The starting design is a nanobody that sits against the nitrogen fixation NifU-like protein using all three of its CDR loops.

Target sequence: MYTEKVMDHFENPRNSGEIENASGVGEVGNAKCGDIMRMYLEVEDGIIKDVKFKTFGCGAAVATSSMATELIKGKTLEEAEKITNKKVVEELGGLPSEKIHCSVLAEEAIRAAIKDYREKEKSQ

Starting nanobody: QLQLVESGGGLVQAGGSMRLSCAASGTSSIYSAGWHRQAPGKQRELVAKILRGDTRYDDSVKGRFTISRDNTKNTVYLQMNSLKVEDTAVYYCAANVDWDSSEPYWGQGTQVTVSS

Predicted starting complex, target first:
């Protein structure tokens, strides 16, 4: 049974889309089966000013990605790196046990996107 | 009850084009769909996926292949342009009917052979 928050974030995902010339881009998941999450960050002065995502997984993955982007928008990079799949699931009011793994992609995508941003900053 | 039937495969010369179709029956809608391919001696791999209008492509086909869908016909397409010998494979359609399903349904596959 899914919570009303899960259904809302599935049906009305927040921050779905792309950012052209994003400050950081992270892509995680299993390319063979196509369970992929891609996250785009716009970073200014160490703060995530905007975030967009595309998720190619089950609806629970859509909902967790949507919530994750809401949790990190406006945060510092350091705050965003600390967001866990557990926190995302808590904010959604829970997920069925067989769907918890979908929230891991959101956590991994956040960290991948921030890593990409920091590597780009170092090379400049 | 759900049935996916691929069509449109065959023999084509390198540089040519081909369009694959995957017709779904036994359902009123599809949540997500994709095309996978399996070359001889290799594992099946994702080629393209479509979910709510968002698309993703394997790097080897990006810019050459386009996935699309027609909800009125409950059909998924793969337009393949600038074909290479390396694209030779059996192409499989996969689709998830329910938004929360873990396993897709698979079609029977259609052979695509690109000759030099």
């Amino acid at each position: 049974m899914y919570t009303e928050k899960v259904m809302d974030h599935f049906e009305n995902p927040r921050n779905s889309g792309e950012i052209e010339n994003a400050s950081g881009v992270g892509e995680v998941g299993n390319a063979k089966c196509g369970d992929i999450m891609r996250m785009y960050l716009e970073v200014e002065d160490g703060i995530i000013k905007d975030v967009k995502f595309k998720t190619f997984g089950c609806g629970a993955a859509v909902a967790t990605s949507s919530m994750a982007t809401e949790l990190i928008k406006g945060k510092t990079l350091e705050e965003a790196e600390k967001i866990t799949n557990k926190k995302v699931v808590e904010e959604l009011g829970g997920l069925p046990s067989e769907k918890i793994h979908c929230s891991v992609l959101a956590e991994e995508a956040i960290r991948a996107a921030i890593k990409d941003y920091r590597e780009k900053e170092k090379s400049q | 009850q759900l049935q996916l039937v691929e069509s449109g495969g065959g023999l084509v010369q390198a540089g040519g084009s081909m369009r694959l179709s995957c017709a779904a029956s036994g359902t009123s809608s599809i949540y997500s769909a994709g095309w996978h391919r399996q070359a001889p001696g290799k594992q099946r791999e994702l080629v393209a996926k479509i979910l709510r209008g968002d698309t993703r492509y394997d790097d080897s086909v990006k810019g050459r292949f386009t996935i699309s869908r027609d909800n009125t016909k409950n059909t998924v397409y793969l337009q393949m342009n600038s074909l290479k010998v390396e694209d030779t494979a059996v192409y499989y359609c996969a689709a998830n009917v329910d938004w929360d399903s873990s396993e897709p349904y698979w079609g029977q596959g259609t052979q695509v052979t690109v000759s030099s």

Residues are numbered sequentially along each chain, not by an antibody scheme. In CDR3, the binder's Trp99 lies against the target's Tyr2, Met7, Phe10 and Gly59, with binder Asp100 alongside. Tyr31 of CDR1 and Arg52 of CDR2 also meet target Phe10, while much of the rest of CDR2 gathers around target Phe56, edged by salt bridges.

All structures and changes in binding here come from computation, and none has been measured. Each mutant is built on the best design so far, the incumbent, and compared with it.

Q: Binder Tyr31 rests against the target's Phe10 and Cys58 and hydrogen-bonds to its Gly57 backbone, while binder Thr55 only grazes target Phe56. Does Y31T/T55Y hurt binding?

A: Yes, predicted binding suffers badly. The mutant cannot be placed on the target with confidence. Threonine may be too short to stand in for the tyrosine, though the new bulk at 55 could also be responsible.

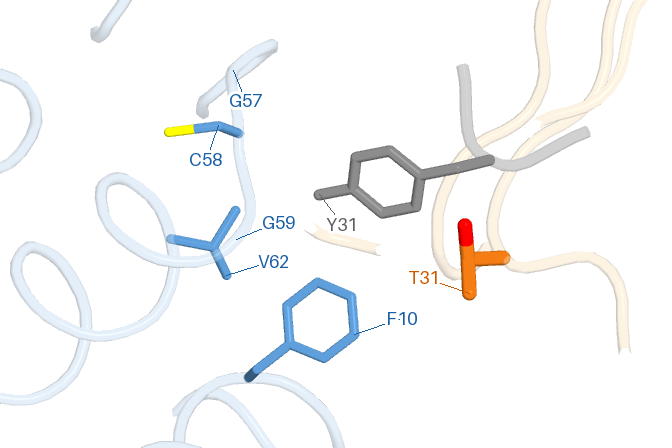
Y31T near target Phe10, Gly57 and Cys58, with the old side chain in gray, the new one in orange and target residues in blue. Only one of the repeated predictions is pictured each time, with dashes for its possible hydrogen bonds; a bond that most other predictions lack is treated as absent in the text.

Q: Binder Asp100 leans on target Tyr2, hydrogen-bonds to it and makes a backbone hydrogen bond with target Lys99. Binder Ser101 brushes target Cys58 and Lys99. How does D100F/S101D rate as a modification?

A: Very harmful, most likely. No reliable pose emerges. Phenylalanine's side chain cannot hydrogen-bond as aspartate does, and an aspartate one position along apparently fails to compensate.

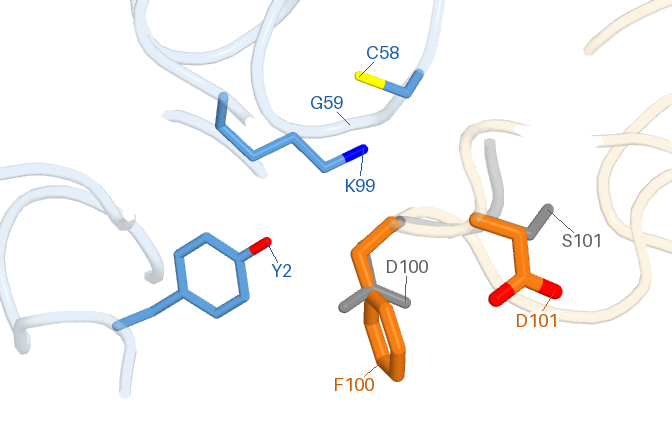
D100F/S101D with target Tyr2, Cys58, Gly59 and Lys99.

Q: Binder Leu51 touches target Phe56. Binder Trp99 covers target Tyr2, Met7 and Phe10, and its backbone hydrogen-bonds to that of target Gly59. If L51F/W99F were the only difference from the incumbent, would binding remain the same?

A: No, it is predicted to fall sharply. The mutant's placement is uncertain. A smaller ring at 99 may leave that hydrophobic patch partly uncovered, but the two substitutions cannot be separated here.

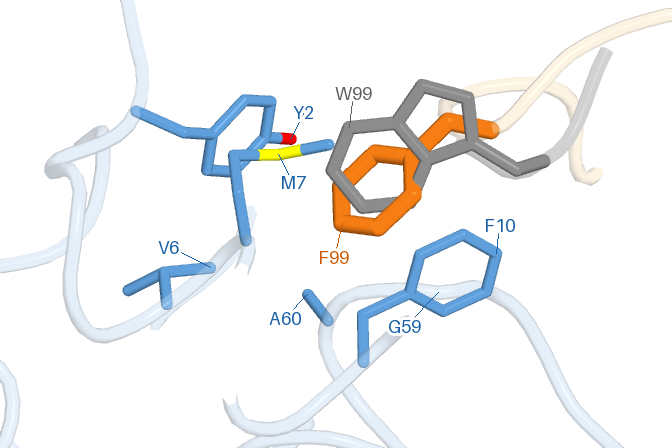
W99F among target Tyr2, Met7, Phe10 and Gly59.

Q: Binder Gly53 and Asn96 have no lasting contact with the target. I'm worried G53E/N96V might wreck binding. Should I be?

A: No, it is predicted to enhance it, and this mutant becomes the incumbent. Neither Glu53 nor Val96 touches the target steadily, so their contacts do not explain the gain. An effect on loop shape is possible. Both substitutions carry forward.

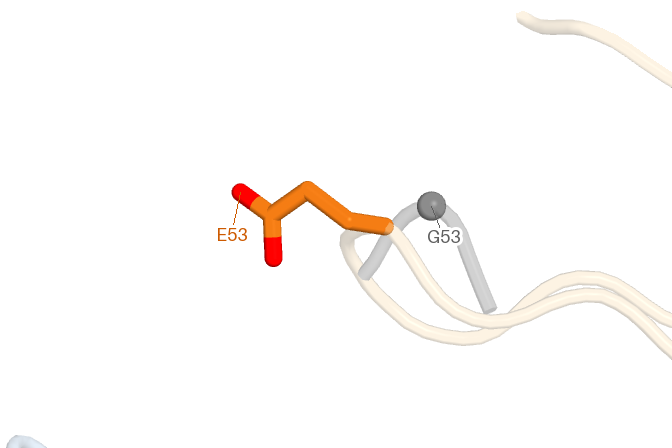
G53E, with no target residue close enough to be drawn.

Q: Binder Ser29 in CDR1 and Glu103 in CDR3 also lack a steady partner on the target. Does S29G/E103D hurt binding?

A: No, computed binding is essentially unchanged, and the incumbent stays. The new residues find no partners either. Binder Tyr31 loses touch with target Cys58, which suggests that this particular contact is dispensable.

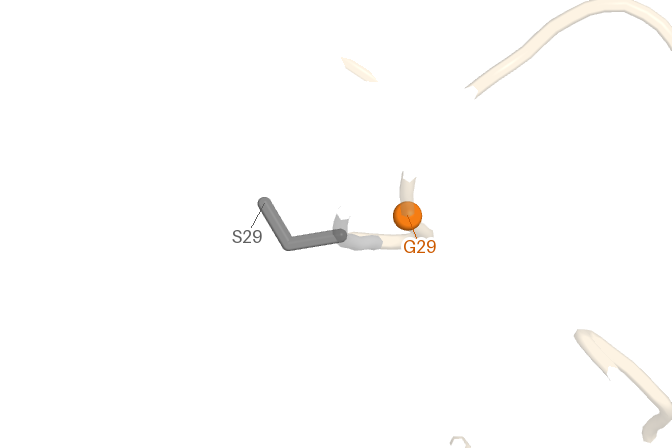
S29G, with no target residue near enough to show.

Q: Binder Tyr31 and Trp99 both press on target Phe10, the former also reaching target Gly57 and Cys58, the latter target Tyr2, Met7 and Gly59. How would you rate Y31M/W99M?

A: Severely harmful, by the prediction, which settles on no convincing arrangement. Methionine is hydrophobic but flexible, so a broad, rigid ring probably matters at one or both positions.

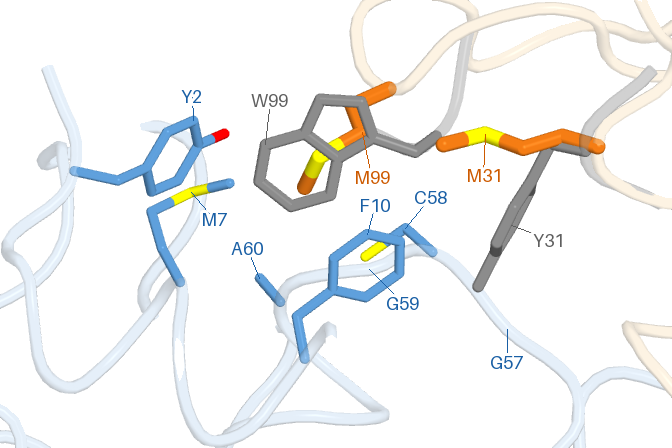
Y31M/W99M laid onto the earlier design's pose, near target Tyr2, Met7, Phe10 and Gly57.

Q: Binder Arg52 lies against target Phe10 and hydrogen-bonds to its backbone, while binder Tyr31 meets target Phe10, Gly57 and Cys58. With Y31A/R52L as the only difference, would binding stay the same?

A: No, a steep decrease is expected. The modelled complex is too uncertain to read. Alanine removes a ring, and neither new side chain can form hydrogen bonds, so the hold around target Phe10 plausibly loosens.

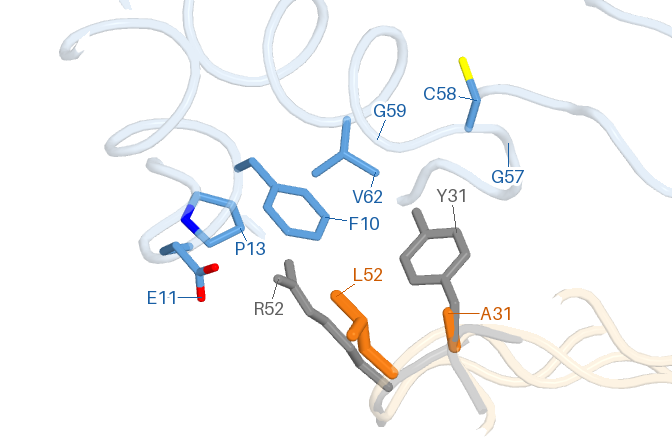
Y31A/R52L laid onto the earlier design's pose, near target Phe10, Glu11, Pro13 and Gly57.

Q: Binder Leu51 sits on target Phe56, and binder Ser101 skims target Cys58 and Lys99. Should I worry that L51F/S101D might wreck binding?

A: Yes, binding is predicted to worsen greatly. Phe51 keeps target Phe56 and adds target Val62, while Asp101 stays marginal. Binder Lys49 gains a hydrogen bond to the target's Phe56 backbone, and binder Asp54 a salt bridge with target Lys54. However, binder Tyr31 loses its bond to target Gly57 and its contact with Cys58. The larger ring may nudge it aside, though the added charge could also contribute.

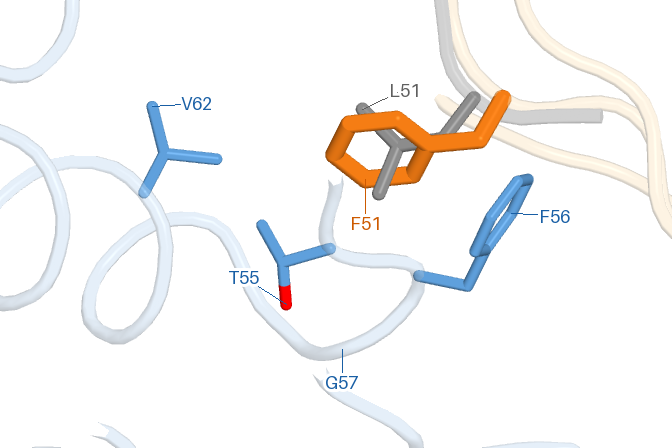
L51F beside target Thr55, Phe56, Gly57 and Val62.

Q: Binder Thr55 just reaches target Phe56, and binder Asp100 hydrogen-bonds with target Tyr2 and Lys99. Does T55S/D100L hurt binding?

A: Yes, it hurts predicted binding a great deal, leaving no trustworthy pose. Serine is a mild change at a peripheral site, so suspicion falls mainly on leucine, which has roughly aspartate's shape without its polarity.

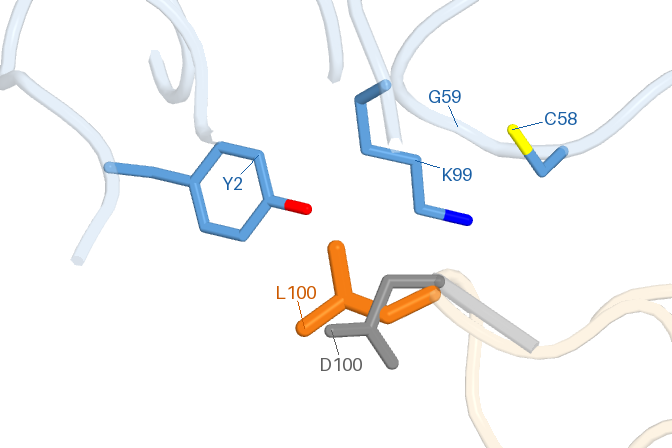
D100L near target Tyr2, Cys58, Gly59 and Lys99.

Q: Binder Arg52 hydrogen-bonds to the backbone of target Phe10, and binder Asp100 engages target Tyr2 and Lys99. How does R52H/D100N rate?

A: Most likely very damaging. The new contacts cannot be assigned reliably. Asparagine can still hydrogen-bond, so the negative charge at 100 may matter. Equally, histidine may fall short of the backbone that arginine reaches.

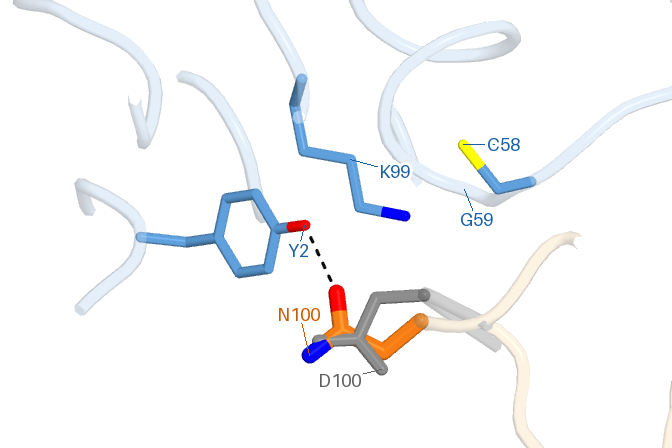
D100N with target Tyr2 and Lys99 among its neighbours.

Q: Binder Thr55 sits at the fringe of target Phe56, while binder Trp99 spans target Tyr2, Met7, Phe10 and Gly59. If only T55W/W99T changed, would binding hold steady?

A: No, it is computed to drop a long way, with no clear binding position. Threonine offers little of tryptophan's surface, and a tryptophan added on another loop seems to be no replacement.

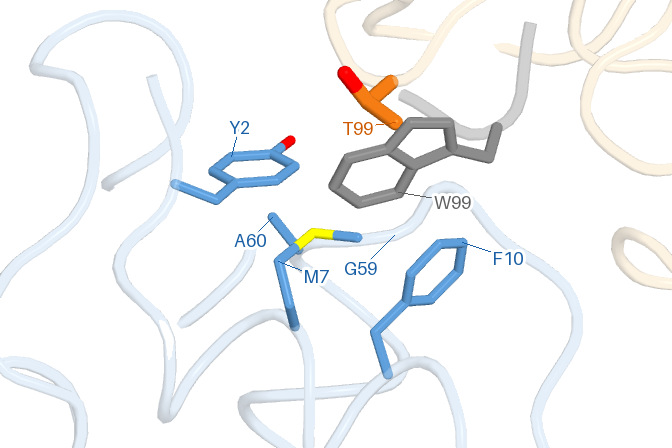
W99T among target Tyr2, Met7, Phe10 and Gly59.

Q: Binder Lys49 touches target Gly34 and Phe56 and forms a salt bridge with target Asp35. Binder Arg56 pairs with target Glu27 and lies on target Ile36 and Phe56, close to the like charge of target Arg38. I'm worried K49W/R56V might ruin binding. Should I be?

A: No, it seems to leave predicted binding alone, and the incumbent stays. Both new residues touch target Phe56, and binder Leu46 picks up target Ala31. The salt bridges are gone, so either they contribute little, or new packing and relief from repulsion offset their loss.

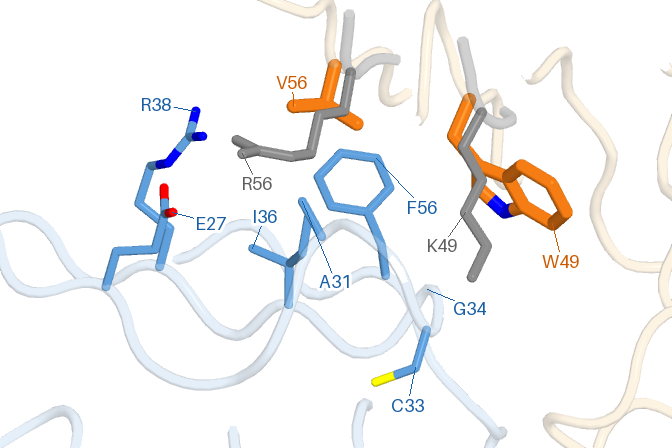
K49W/R56V with target Glu27, Gly34, Ile36, Arg38 and Phe56.

Q: Binder Leu51 contacts target Phe56, whereas binder Glu103 has no regular partner. Does L51F/E103D hurt binding?

A: Yes, modelled binding is weaker. Phe51 again reaches target Phe56 and Val62, Asp103 remains unengaged, and binder Tyr31 gains a hydrogen bond to the target's Gly59 backbone. Since E103D appears earlier in a neutral pair, L51F is the likelier cause, although the added contacts do not explain the loss.

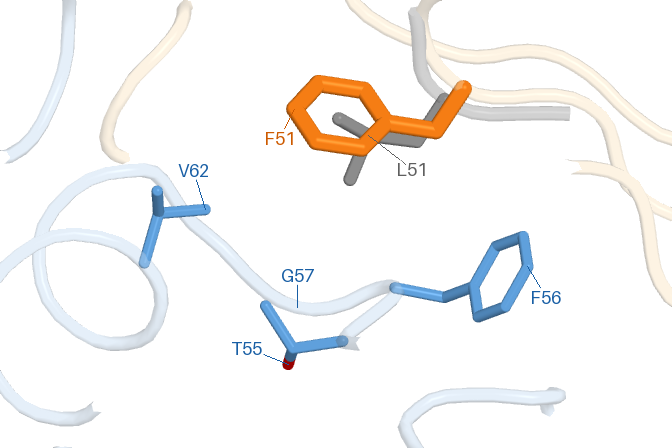
L51F with target Phe56 and Val62 among the surrounding residues.

Q: Binder Thr55 makes glancing contact with target Phe56, and binder Asp100 holds target Tyr2 and Lys99 through hydrogen bonds. What is the verdict on T55R/D100I?

A: Strongly harmful, in all likelihood. The mutant has no dependable fit to inspect. Isoleucine cannot reproduce aspartate's polar interactions, and its branching may strain the loop, though a long, charged residue at 55 could share the blame.

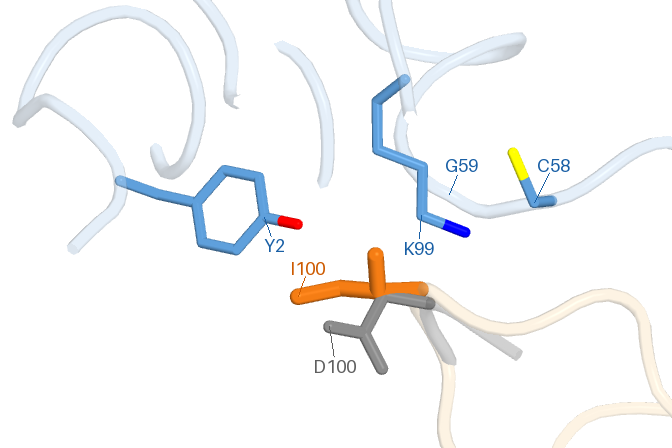
D100I beside target Tyr2, Cys58, Gly59 and Lys99.

Q: Binder Leu51 offers a nonpolar surface to target Phe56, and binder Asp100 makes polar contacts with target Tyr2 and Lys99. Would binding remain the same with L51N/D100L alone?

A: No, it is expected to decrease greatly, and the pose is left in doubt. Each substitution reverses the character of its site, so lost hydrophobic packing, lost hydrogen bonding or both could be responsible.

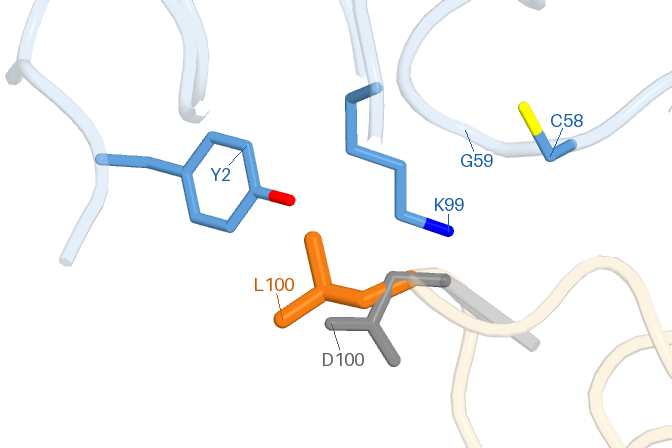
D100L shown with target Tyr2, Gly59 and Lys99.

Q: Binder Arg56 forms a salt bridge with target Glu27 and rests on target Ile36 and Phe56, near target Arg38. Binder Val96 has no persistent contact. Should I fear that R56W/V96I will wreck binding?

A: No, binding is predicted to improve, and this mutant becomes the incumbent with both substitutions kept. Trp56 hydrogen-bonds to target Glu27 and still lies on target Ile36 and Phe56. Its indole plausibly suits the spot by supplying a donor and a broad nonpolar face without a positive charge beside target Arg38. Ile96 makes no steady contact but may help indirectly.

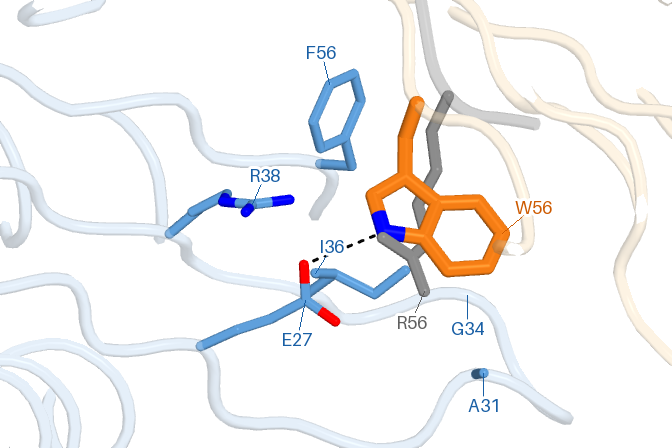
R56W with target Glu27, Ile36, Arg38 and Phe56.

Q: Binder Asp54 touches target Lys54 and Phe56, and binder Trp99 nestles against target Tyr2, Met7, Phe10 and Gly59. Does D54E/W99R hurt binding?

A: Yes, the predicted loss is large. Glu54 makes a salt bridge with target Lys54. Arg99 keeps target Met7, Phe10 and the backbone bond with Gly59, but no longer packs against target Tyr2 or Gly59. A slender, charged side chain probably covers this patch poorly.

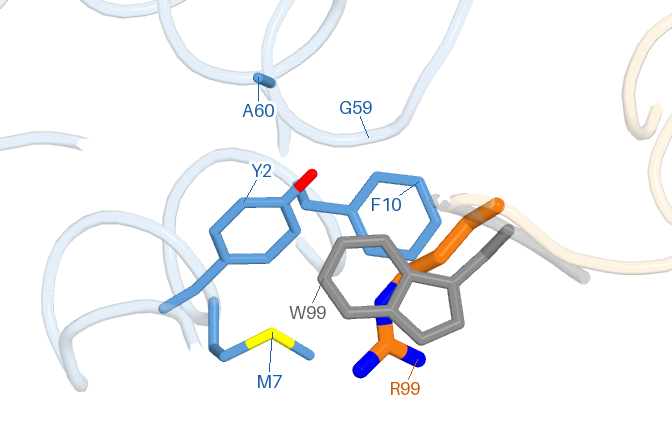
W99R among target Tyr2, Met7, Phe10 and Gly59.

Q: Binder Leu51 and Trp56 share target Phe56, and the tryptophan also touches target Ile36 and hydrogen-bonds to target Glu27. How does L51I/W56Y rate?

A: Very harmful, the prediction says. Ile51 contacts target Phe56 and Gly57, and binder Asp54 gains a salt bridge with target Lys54. Tyr56 keeps the packing partners but loses the bond to target Glu27. That may matter, yet the neutral mutant carrying Val56 lacks it too, so the altered branching at 51 is also suspect.

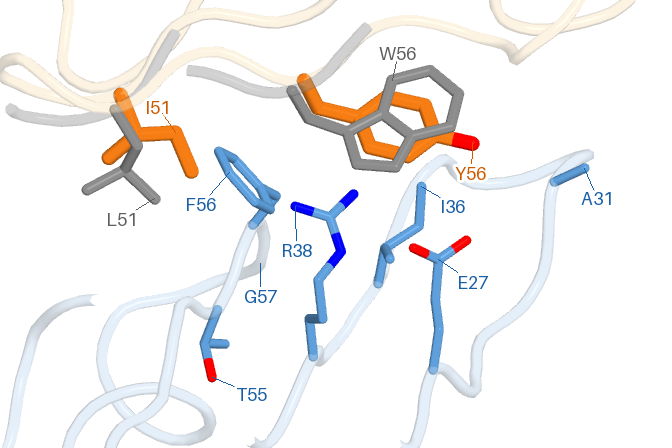
L51I/W56Y with target Glu27, Ile36, Phe56 and Gly57.

The best design overall carries G53E/R56W/N96I relative to the start. It is predicted to bind far better than the starting nanobody, and its interface is modelled with confidence.

Final nanobody: QLQLVESGGGLVQAGGSMRLSCAASGTSSIYSAGWHRQAPGKQRELVAKILREDTWYDDSVKGRFTISRDNTKNTVYLQMNSLKVEDTAVYYCAAIVDWDSSEPYWGQGTQVTVSS

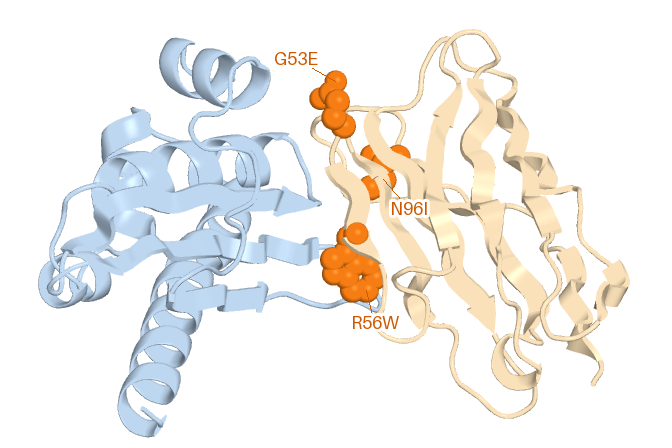
The whole final complex, with the target in pale blue, the binder in pale orange and the side chains that differ from the start as orange spheres.

So what does this target want? The predictions favor a binder that covers two aromatic patches, although substitutions always come in pairs here, which makes each single-position preference an inference. Around target Tyr2, Met7 and Phe10, they favor the large rings of binder Trp99 and Tyr31, the long hydrogen-bond donor Arg52, and the small, acidic Asp100. Every mutant that alters one of these has far weaker predicted binding.

Around target Phe56 and Ile36, they favor leucine at binder position 51, with Asp54 alongside, and tryptophan at 56, an uncharged ring that can also donate a hydrogen bond to target Glu27. Away from the contacts, glutamate at binder 53 and a branched hydrophobic residue at 96 accompany the gains, for reasons that remain unclear.

The things to avoid are trading away the binder's rings at 31 and 99, putting a hydrophobic residue at 100, and reshaping Leu51, even conservatively. Extra salt bridges do not rescue the mutants that gain them, and the predictions appear to favor well-fitted nonpolar surfaces edged with hydrogen bonds.